User: The target is a DUF4160 domain-containing protein from Gemmatimonadota, or possibly one domain of it, and the binder is a nanobody.

Target sequence: MAVWKQIIAGCEVKIHNVDHRPPHCHAVVVGRDLRIDLRTLEVLNPPPKQLPPPLLRGLAECQAELLGAWDRVKVVPSGSSPGVW

Starting binder: QVQLVESGGGLVQPGGSLRLSCAASGSSAILSIMGWYRQAPGKQRELVAHINNYGSIYYADSVKGRFTISRDNAKNTVYLQMNSLKPEDTAVYYCNEKVIIPDPDDPDSVVRYDSWGQGTQVTVSS

Predicted complex (target, then binder):
């Protein structure tokens, strides 16, 4: 499930309804699922950390809307720790 | 590299106001994000507010409704109006500009630049 989803520059972009910090979206670019930081518009993972310029421009134009959608996400602890201790 | 020039910090009582400003030399970019981070003693630097060249604005939850960021594109200058200041707003505030341009050697890539100011102290104390 996603709190936000659109096609931008031919790429499906979405924000999951349950996810980890930092605020990010997911974009499918040439079959790869990129996690993109919503505050900087940098690729968090996977490498290589490049965005096509048309996608970057589209994300930038709606950056405030994307950050607003993140406010509806249920934020959970990172899966890299087995608990909240 | 771009040298950011910032001003406006100082000492103020709780409930007071300050206005920070930051001027950059400017550049043509796919994305230009300007704003402020702050760092209190013993804490990590955190994003406070930013505005991009398309007019998109972000505020940290801790400052929403109290701080207002704006941009004067003609002067390539951003302003942070800080109202209803609280002791927890005490920190060094750093101006930041992230600039992203097309990579001239690869049409599917970009080049990224970060520029920082020297920091200005904001102290909110009775």
């Amino acid at each position: 499930m996603a709190v936000w989803k659109q096609i931008i520059a031919g790429c499906e972009v979405k924000i999951h309804n349950v996810d980890h910090r930092p605020p990010h979206c997911h974009a499918v670019v040439v079959g790869r699922d990129l996690r993109i930081d919503l505050r900087t518009l940098e690729v968090l993972n996977p490498p290589p950390k490049q965005l096509p310029p048309p996608l970057l421009r589209g994300l930038a134009e709606c950056q405030a809307e994307l950050l607003g959608a993140w406010d509806r996400v249920k934020v959970v602890p990172s899966g890299s720790s087995p608990g909240v201790w | 590299q771009v040298q950011l020039v910032e001003s406006g910090g100082g000492l103020v009582q709780p409930g007071g106001s300050l206005r920070l400003s930051c001027a950059a030399s400017g550049s043509s970019a796919i994305l230009s994000i300007m704003g402020w981070y702050r760092q209190a003693p013993g804490k990590q630097r955190e994003l406070v507010a930013h505005i991009n060249n398309y007019g998109s604005i972000y505020y940290a939850d801790s400052v929403k409704g109290r701080f207002t960021i704006s941009r004067d594109n003609a002067k390539n200058t951003v302003y942070l109006q800080m109202n209803s200041l609280k002791p927890e707003d005490t920190a060094v505030y750093y101006c930041n500009e992230k600039v992203i341009i097309p990579d001239p050697d690869d049409p599917d890539s970009v080049v990224r630049y970060d520029s920082w100011g020297q920091g200005t102290q904001v102290t909110v104390s009775s």

Where do they meet?

Expert: The target's site has a helical part, running from Leu56 to Asp71, and a loop part made of Arg39 to Glu42, Lys49 and Gln50. The binder's CDR2 lies mostly along the helical part, while CDR1 and CDR3 reach the loops and target Leu56. Numbering is sequential along each chain, with no antibody scheme. All structures here are computed, and each verdict on binding comes from those models, not from measurement.

User: With His50Met in CDR2, is predicted binding tightened or loosened?

Expert: Tightened greatly, by the look of it. Histidine rests against target Arg39, whereas methionine lies against target Gln63 and Leu67. A flexible, nonpolar chain probably suits the leucine better than a polar ring suits the arginine. This becomes the best design so far, and each mutant is built on and compared with whichever design holds that place.

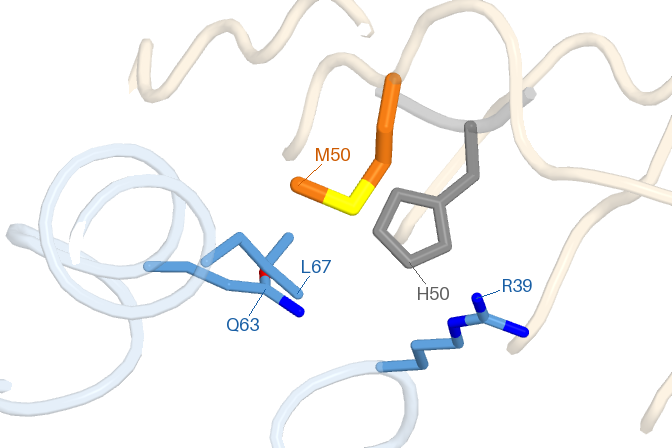
His50Met, with the old side chain in gray, the new one in orange, and target Arg39, Gln63 and Leu67 in blue. Only one of the repeated predictions is pictured each time, with dashes for its possible hydrogen bonds; the text counts only contacts that most of the models share.

User: What does Leu31Tyr + Ser56Gly do to the binder's expected affinity?

Expert: It lowers it sharply, so both edits are dropped. Leu31 in CDR1 normally touches target Leu41, and Ser56 in CDR2 hydrogen-bonds to the backbone of target Gln63 and Ala64. The mutant has no reliable modelled placement. Glycine lacks the hydroxyl for those bonds and tyrosine may crowd the interface, but the blame cannot be divided.

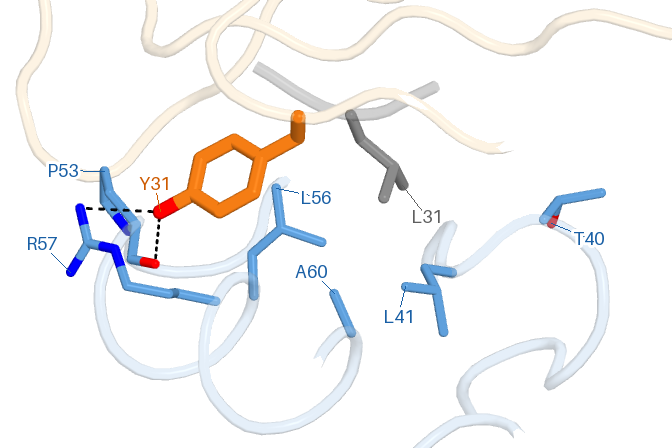
Leu31Tyr among target residues including Thr40, Leu41, Leu56 and Ala60.

User: Tell me plainly whether Ile33Gln in CDR1 helps or harms predicted binding.

Expert: It harms it, and Ile33 stays. Isoleucine sits against target Thr40. Glutamine instead hydrogen-bonds to target Gln63 and the backbone of Arg39. Binder Ile30 gains contact with target Arg57, but binder Leu31 loses target Leu41. The new bonds apparently fail to repay the lost nonpolar fit.

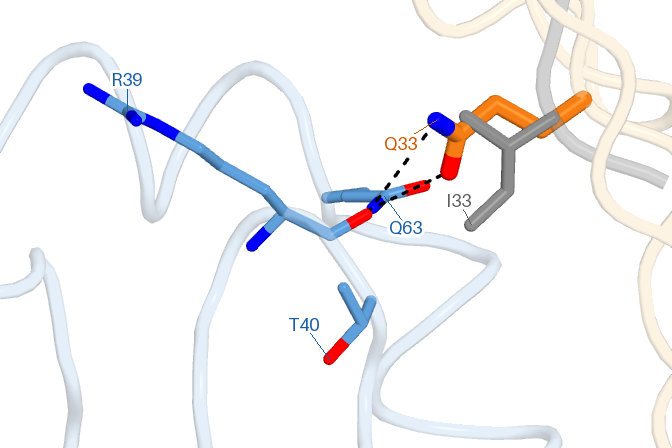
Ile33Gln beside target Arg39, Thr40 and Gln63.

User: Does Asp108Thr in CDR3 tighten or loosen the modelled binding?

Expert: Seemingly neither. Both residues only graze target Gln50, so removing the negative charge probably has little to act on. The edit is not kept.

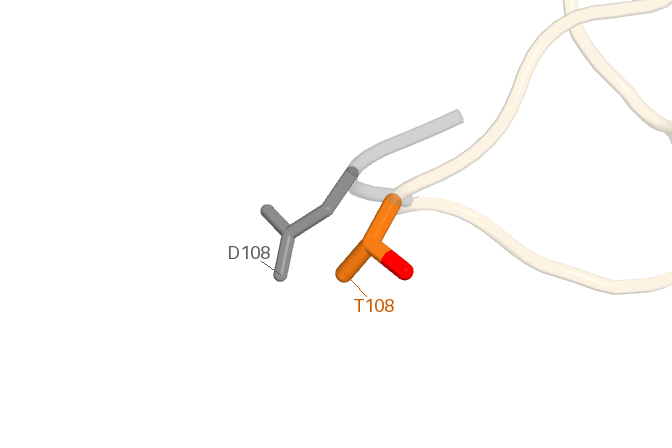
Asp108Thr, with no target residue near enough to draw.

User: What happens to predicted affinity with Ile57His + Tyr58Leu in CDR2?

Expert: It falls a long way, and the pair is discarded. Binder Ile57 only brushes target Ala64, while Tyr58 covers target Ala64 and Leu67 and hydrogen-bonds to Asp71. The mutant cannot be placed with confidence. Leucine cannot make that bond, though either edit could be responsible.

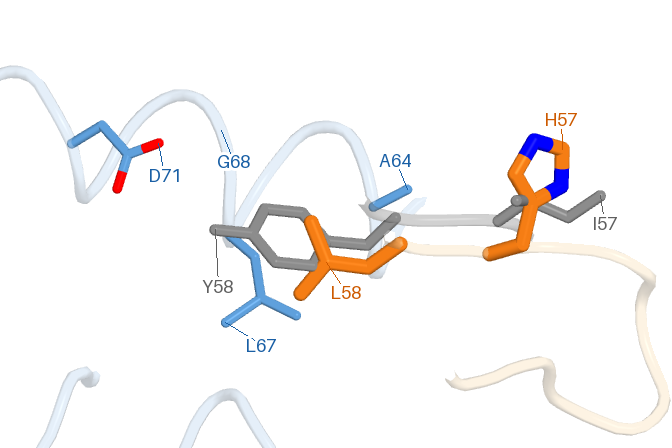
Tyr58Leu and Ile57His near target Ala64, Leu67, Gly68 and Asp71.

User: Is Asn52Phe in CDR2 expected to help or harm binding?

Expert: To harm it badly, so Asn52 remains. Its amide hydrogen-bonds to target Gln63 and the backbone of Ala60. With phenylalanine, the model finds no dependable arrangement. The ring cannot replace those bonds and may be too large to sit so near the helix.

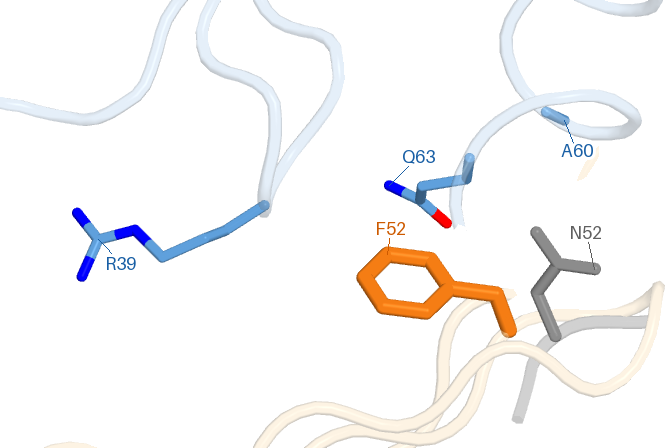
Asn52Phe with target Arg39, Ala60 and Gln63.

User: With Tyr58Val, is the predicted hold tighter or looser?

Expert: Much looser, it appears, and the edit is dropped. Valine still touches target Ala64 and Leu67, but the hydrogen bond to target Asp71 disappears. Nonpolar contact from a small side chain seems insufficient, with tyrosine's broad ring, its hydroxyl or both being needed.

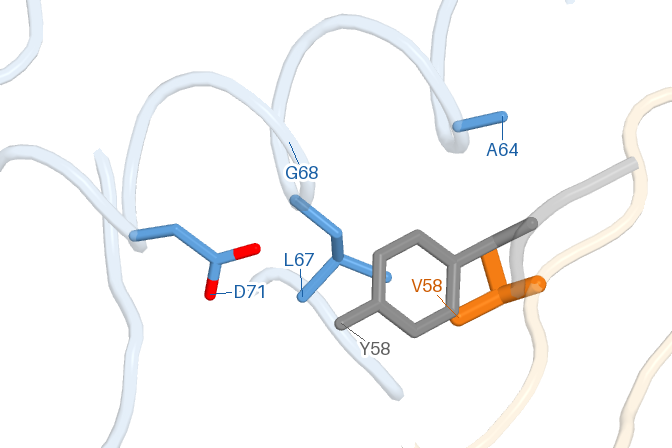
Tyr58Val facing target Ala64, Leu67, Gly68 and Asp71.

User: What does Leu31Phe do to computed affinity?

Expert: It lowers it, so Leu31 stays. Phenylalanine keeps leucine's contact with target Leu41 and adds target Leu56 and Ala60, while binder Val110 settles against target Gln50. However, binder Met50 loses target Gln63. The larger ring may shift the binder enough to spoil the fit elsewhere.

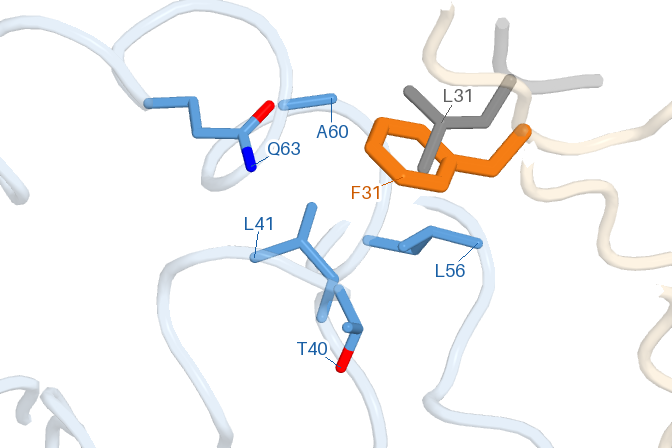
Leu31Phe amid target Thr40, Leu41, Leu56, Ala60 and Gln63.

User: Plainly, does Val110Ala + Asp114His in CDR3 help or harm in the predictions?

Expert: It helps, and this is now the best design so far. Binder residue 110 skims target Gln50 both before and after. Asp114 has no steady partner, whereas His114 hydrogen-bonds to target Glu42, and framework Leu47 also gains contact with target Leu67. Swapping an acid for a hydrogen-bond donor near a glutamate makes chemical sense, but neither edit is tested alone, so the credit belongs to the pair.

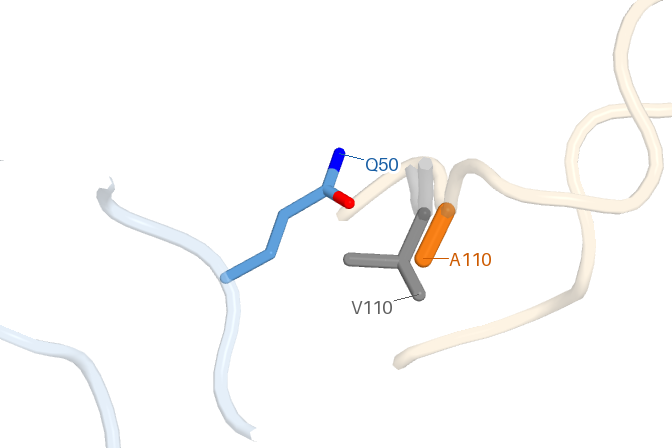
Val110Ala next to target Gln50.

User: Is modelled binding tightened or loosened by Leu31Ile?

Expert: Neither, as far as the models show, and the edit is left out. Isoleucine touches target Leu56 in place of Leu41, and binder Leu47 loses target Leu67. Trading one leucine partner for another at the same side-chain size looks roughly even.

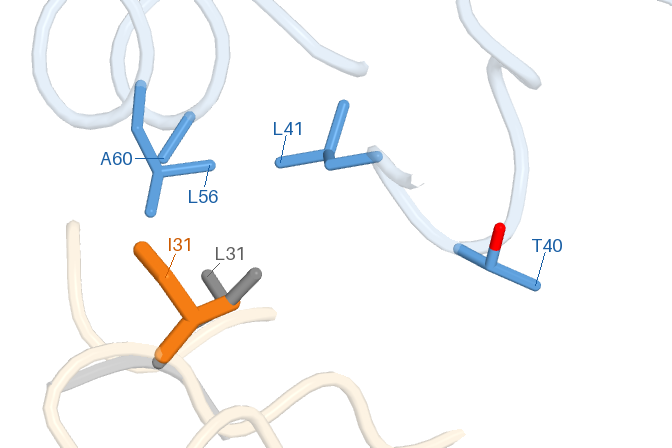
Leu31Ile with target Thr40, Leu41, Leu56 and Ala60.

User: How does Lys98Tyr in CDR3 affect expected affinity?

Expert: It raises it, giving a new best design so far. Lysine touches only target Thr40. Tyrosine keeps that contact, extends over target Glu42 and hydrogen-bonds to it, while binder His114 gives up its own bond to that glutamate. The ring and hydroxyl probably serve this loop better by supplying surface contact and a polar bond together.

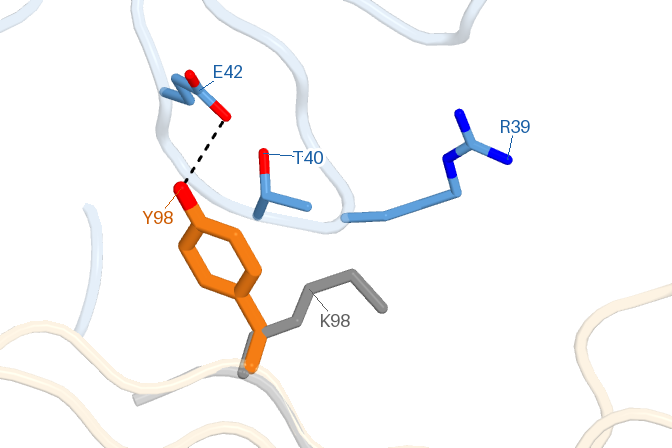
Lys98Tyr against target Arg39, Thr40 and Glu42.

User: Tell me whether Ile33Thr is predicted to help or harm.

Expert: It harms, and Ile33 is retained. Isoleucine now nestles against target Thr40 and Gln63, while threonine makes only faint contact with target Arg39 and Gln63. Binder Ile30 picks up target Leu56, but binder Tyr98 loses its hydrogen bond to target Glu42. Together with the glutamine result, this suggests the position needs nonpolar bulk.

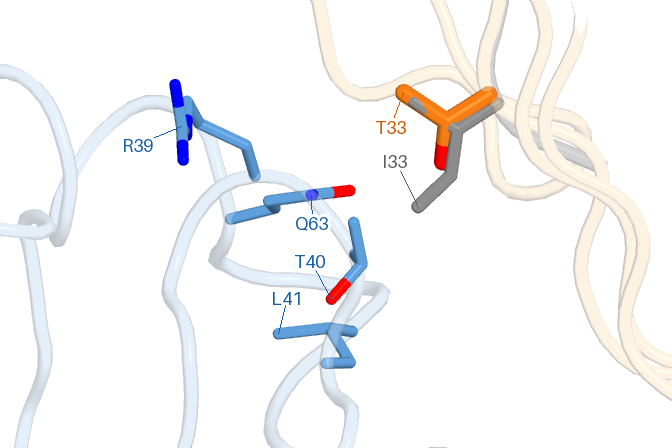
Ile33Thr near target Arg39, Thr40, Leu41 and Gln63.

User: With Ile57Thr, does the computed binding tighten or loosen?

Expert: It loosens markedly, so the edit is not adopted. Both residues hardly reach target Ala64, but neighbouring binder Tyr58 loses its contact with that alanine. Isoleucine may help hold this part of CDR2 in shape, since its own contact is too slight to explain such a drop.

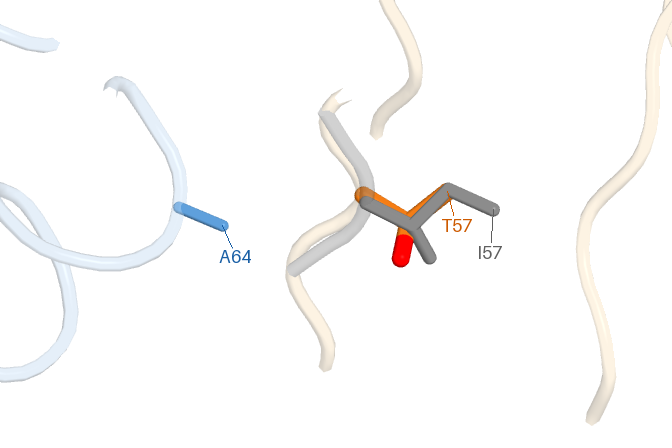
Ile57Thr beside target Ala64.

User: What does Leu31Tyr + Tyr58Pro do to predicted affinity?

Expert: It lowers it steeply, and neither edit is kept. No trustworthy complex emerges in place of the one where Leu31 meets target Leu41 and Tyr58 meets target Ala64, Leu67 and Asp71. Proline removes the ring and hydroxyl and may distort the strand, while tyrosine at 31 may be too bulky. Their effects cannot be separated.

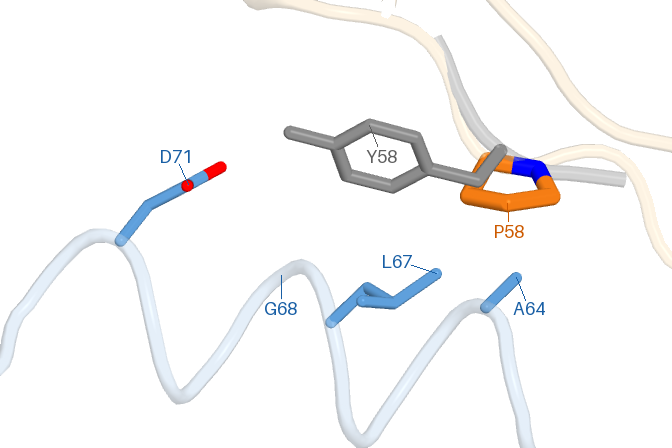
Tyr58Pro, laid onto the earlier design's pose, with target Ala64, Leu67, Gly68 and Asp71.

User: Does Ile57Ser help or harm binding in the models?

Expert: It harms it severely, and Ile57 stays. Serine keeps the same glancing contact with target Ala64, so the contacts do not explain the loss. Since threonine also fares poorly, a large nonpolar side chain may be supporting the binder's own structure here.

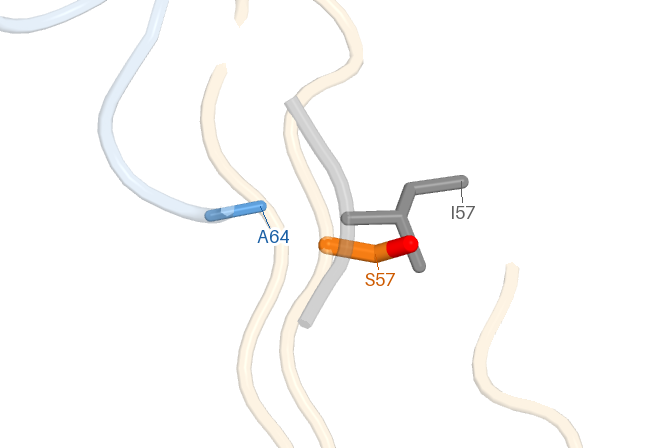
Ile57Ser next to target Ala64.

User: Is Val111Arg in CDR3 predicted to tighten or loosen binding?

Expert: Apparently neither. Valine has no lasting contact with the target, and the longer, positively charged arginine finds none either. Val111 remains.

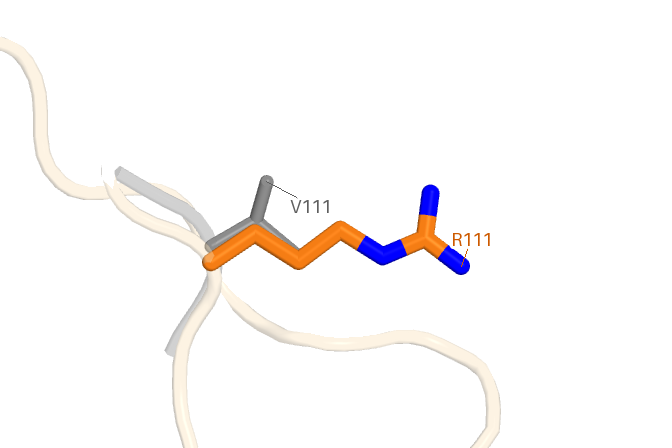
Val111Arg, with no target residue close enough to show.

User: What does Pro102Glu, also in CDR3, do to expected affinity?

Expert: Nothing meaningful; predicted affinity holds steady. Neither residue engages the target consistently, and the loop seems to tolerate the added charge and flexibility. The edit is not carried forward.

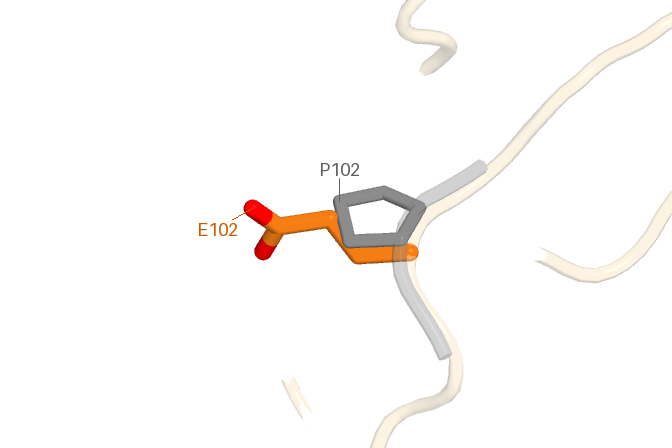
Pro102Glu, with no target residue within drawing range.

User: Tell me plainly whether Leu31Arg + Ile57Thr should help or harm predicted binding.

Expert: It harms it greatly, and both are dropped. Leu31 ordinarily meets target Leu41 and Ile57 grazes target Ala64, but the mutant's position on the target is uncertain. Arginine brings a charge into a largely nonpolar spot, yet Ile57Thr is already very damaging alone, so arginine's share is unknown.

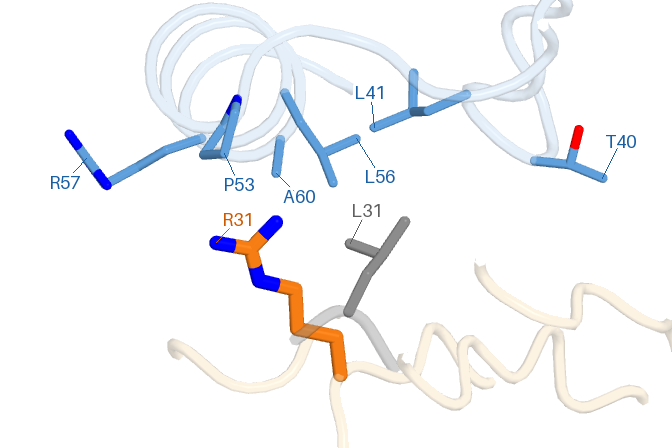
Leu31Arg, laid onto the earlier design's pose, among target residues including Leu41, Leu56, Arg57 and Ala60.

User: With Tyr58Val, this time on the design carrying Tyr98, is modelled binding tightened or loosened?

Expert: Loosened a great deal, by the look of it, so Tyr58 stays. Valine holds only target Ala64, losing both the contact with Leu67 and the hydrogen bond to Asp71. Binder Ile30 gains target Leu56, but neither that nor the edits kept in CDR3 appear to compensate.

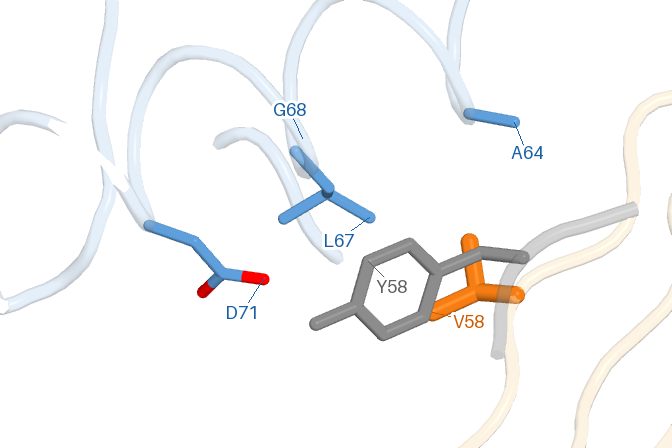
Tyr58Val opposite target Ala64, Leu67, Gly68 and Asp71.

User: Which design comes out best overall?

Expert: The one carrying His50Met + Val110Ala + Asp114His + Lys98Tyr. Its predicted binding is far better than the starting design's, and its interface is modelled with confidence, though whether it really binds is unknown.

Final binder: QVQLVESGGGLVQPGGSLRLSCAASGSSAILSIMGWYRQAPGKQRELVAMINNYGSIYYADSVKGRFTISRDNAKNTVYLQMNSLKPEDTAVYYCNEYVIIPDPDDPDSAVRYHSWGQGTQVTVSS

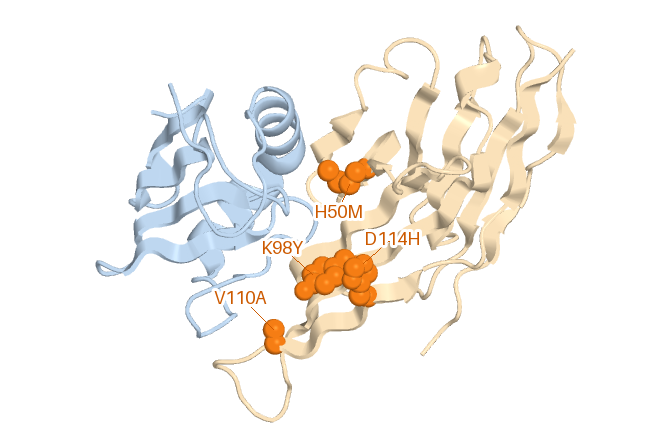
The whole final complex, with the target in pale blue, the binder in pale orange and the side chains that differ from the start as orange spheres.

User: What does this target want from a binder?

Expert: Along the target's helix, the predictions favor a CDR2 with flexible, nonpolar Met50 against target Gln63, a compact amide at Asn52 bonding to target Ala60 and Gln63, and Tyr58 covering target Ala64 and Leu67 while bonding to Asp71. They also favor nonpolar Ile57, despite its minimal contact. Binder Ser56 bonds to the helix backbone and Tyr54 lies over target Arg57, Ala60 and Glu61, though neither is tested alone.

Toward the target's loops, they favor leucine or isoleucine at binder position 31, isoleucine at 33, and tyrosine at 98 to span target Thr40 and Glu42. Ala110 and His114 are favored as a pair, and untested binder Arg112 reaches target Glu42 and Lys49. The substitutions tried at binder positions 102, 108 and 111 make little difference.

The predictions argue against aromatic bulk at binder positions 31 and 52, polar replacements at 33 and 57, and giving up the tyrosine at 58, even when an edit brings new contacts.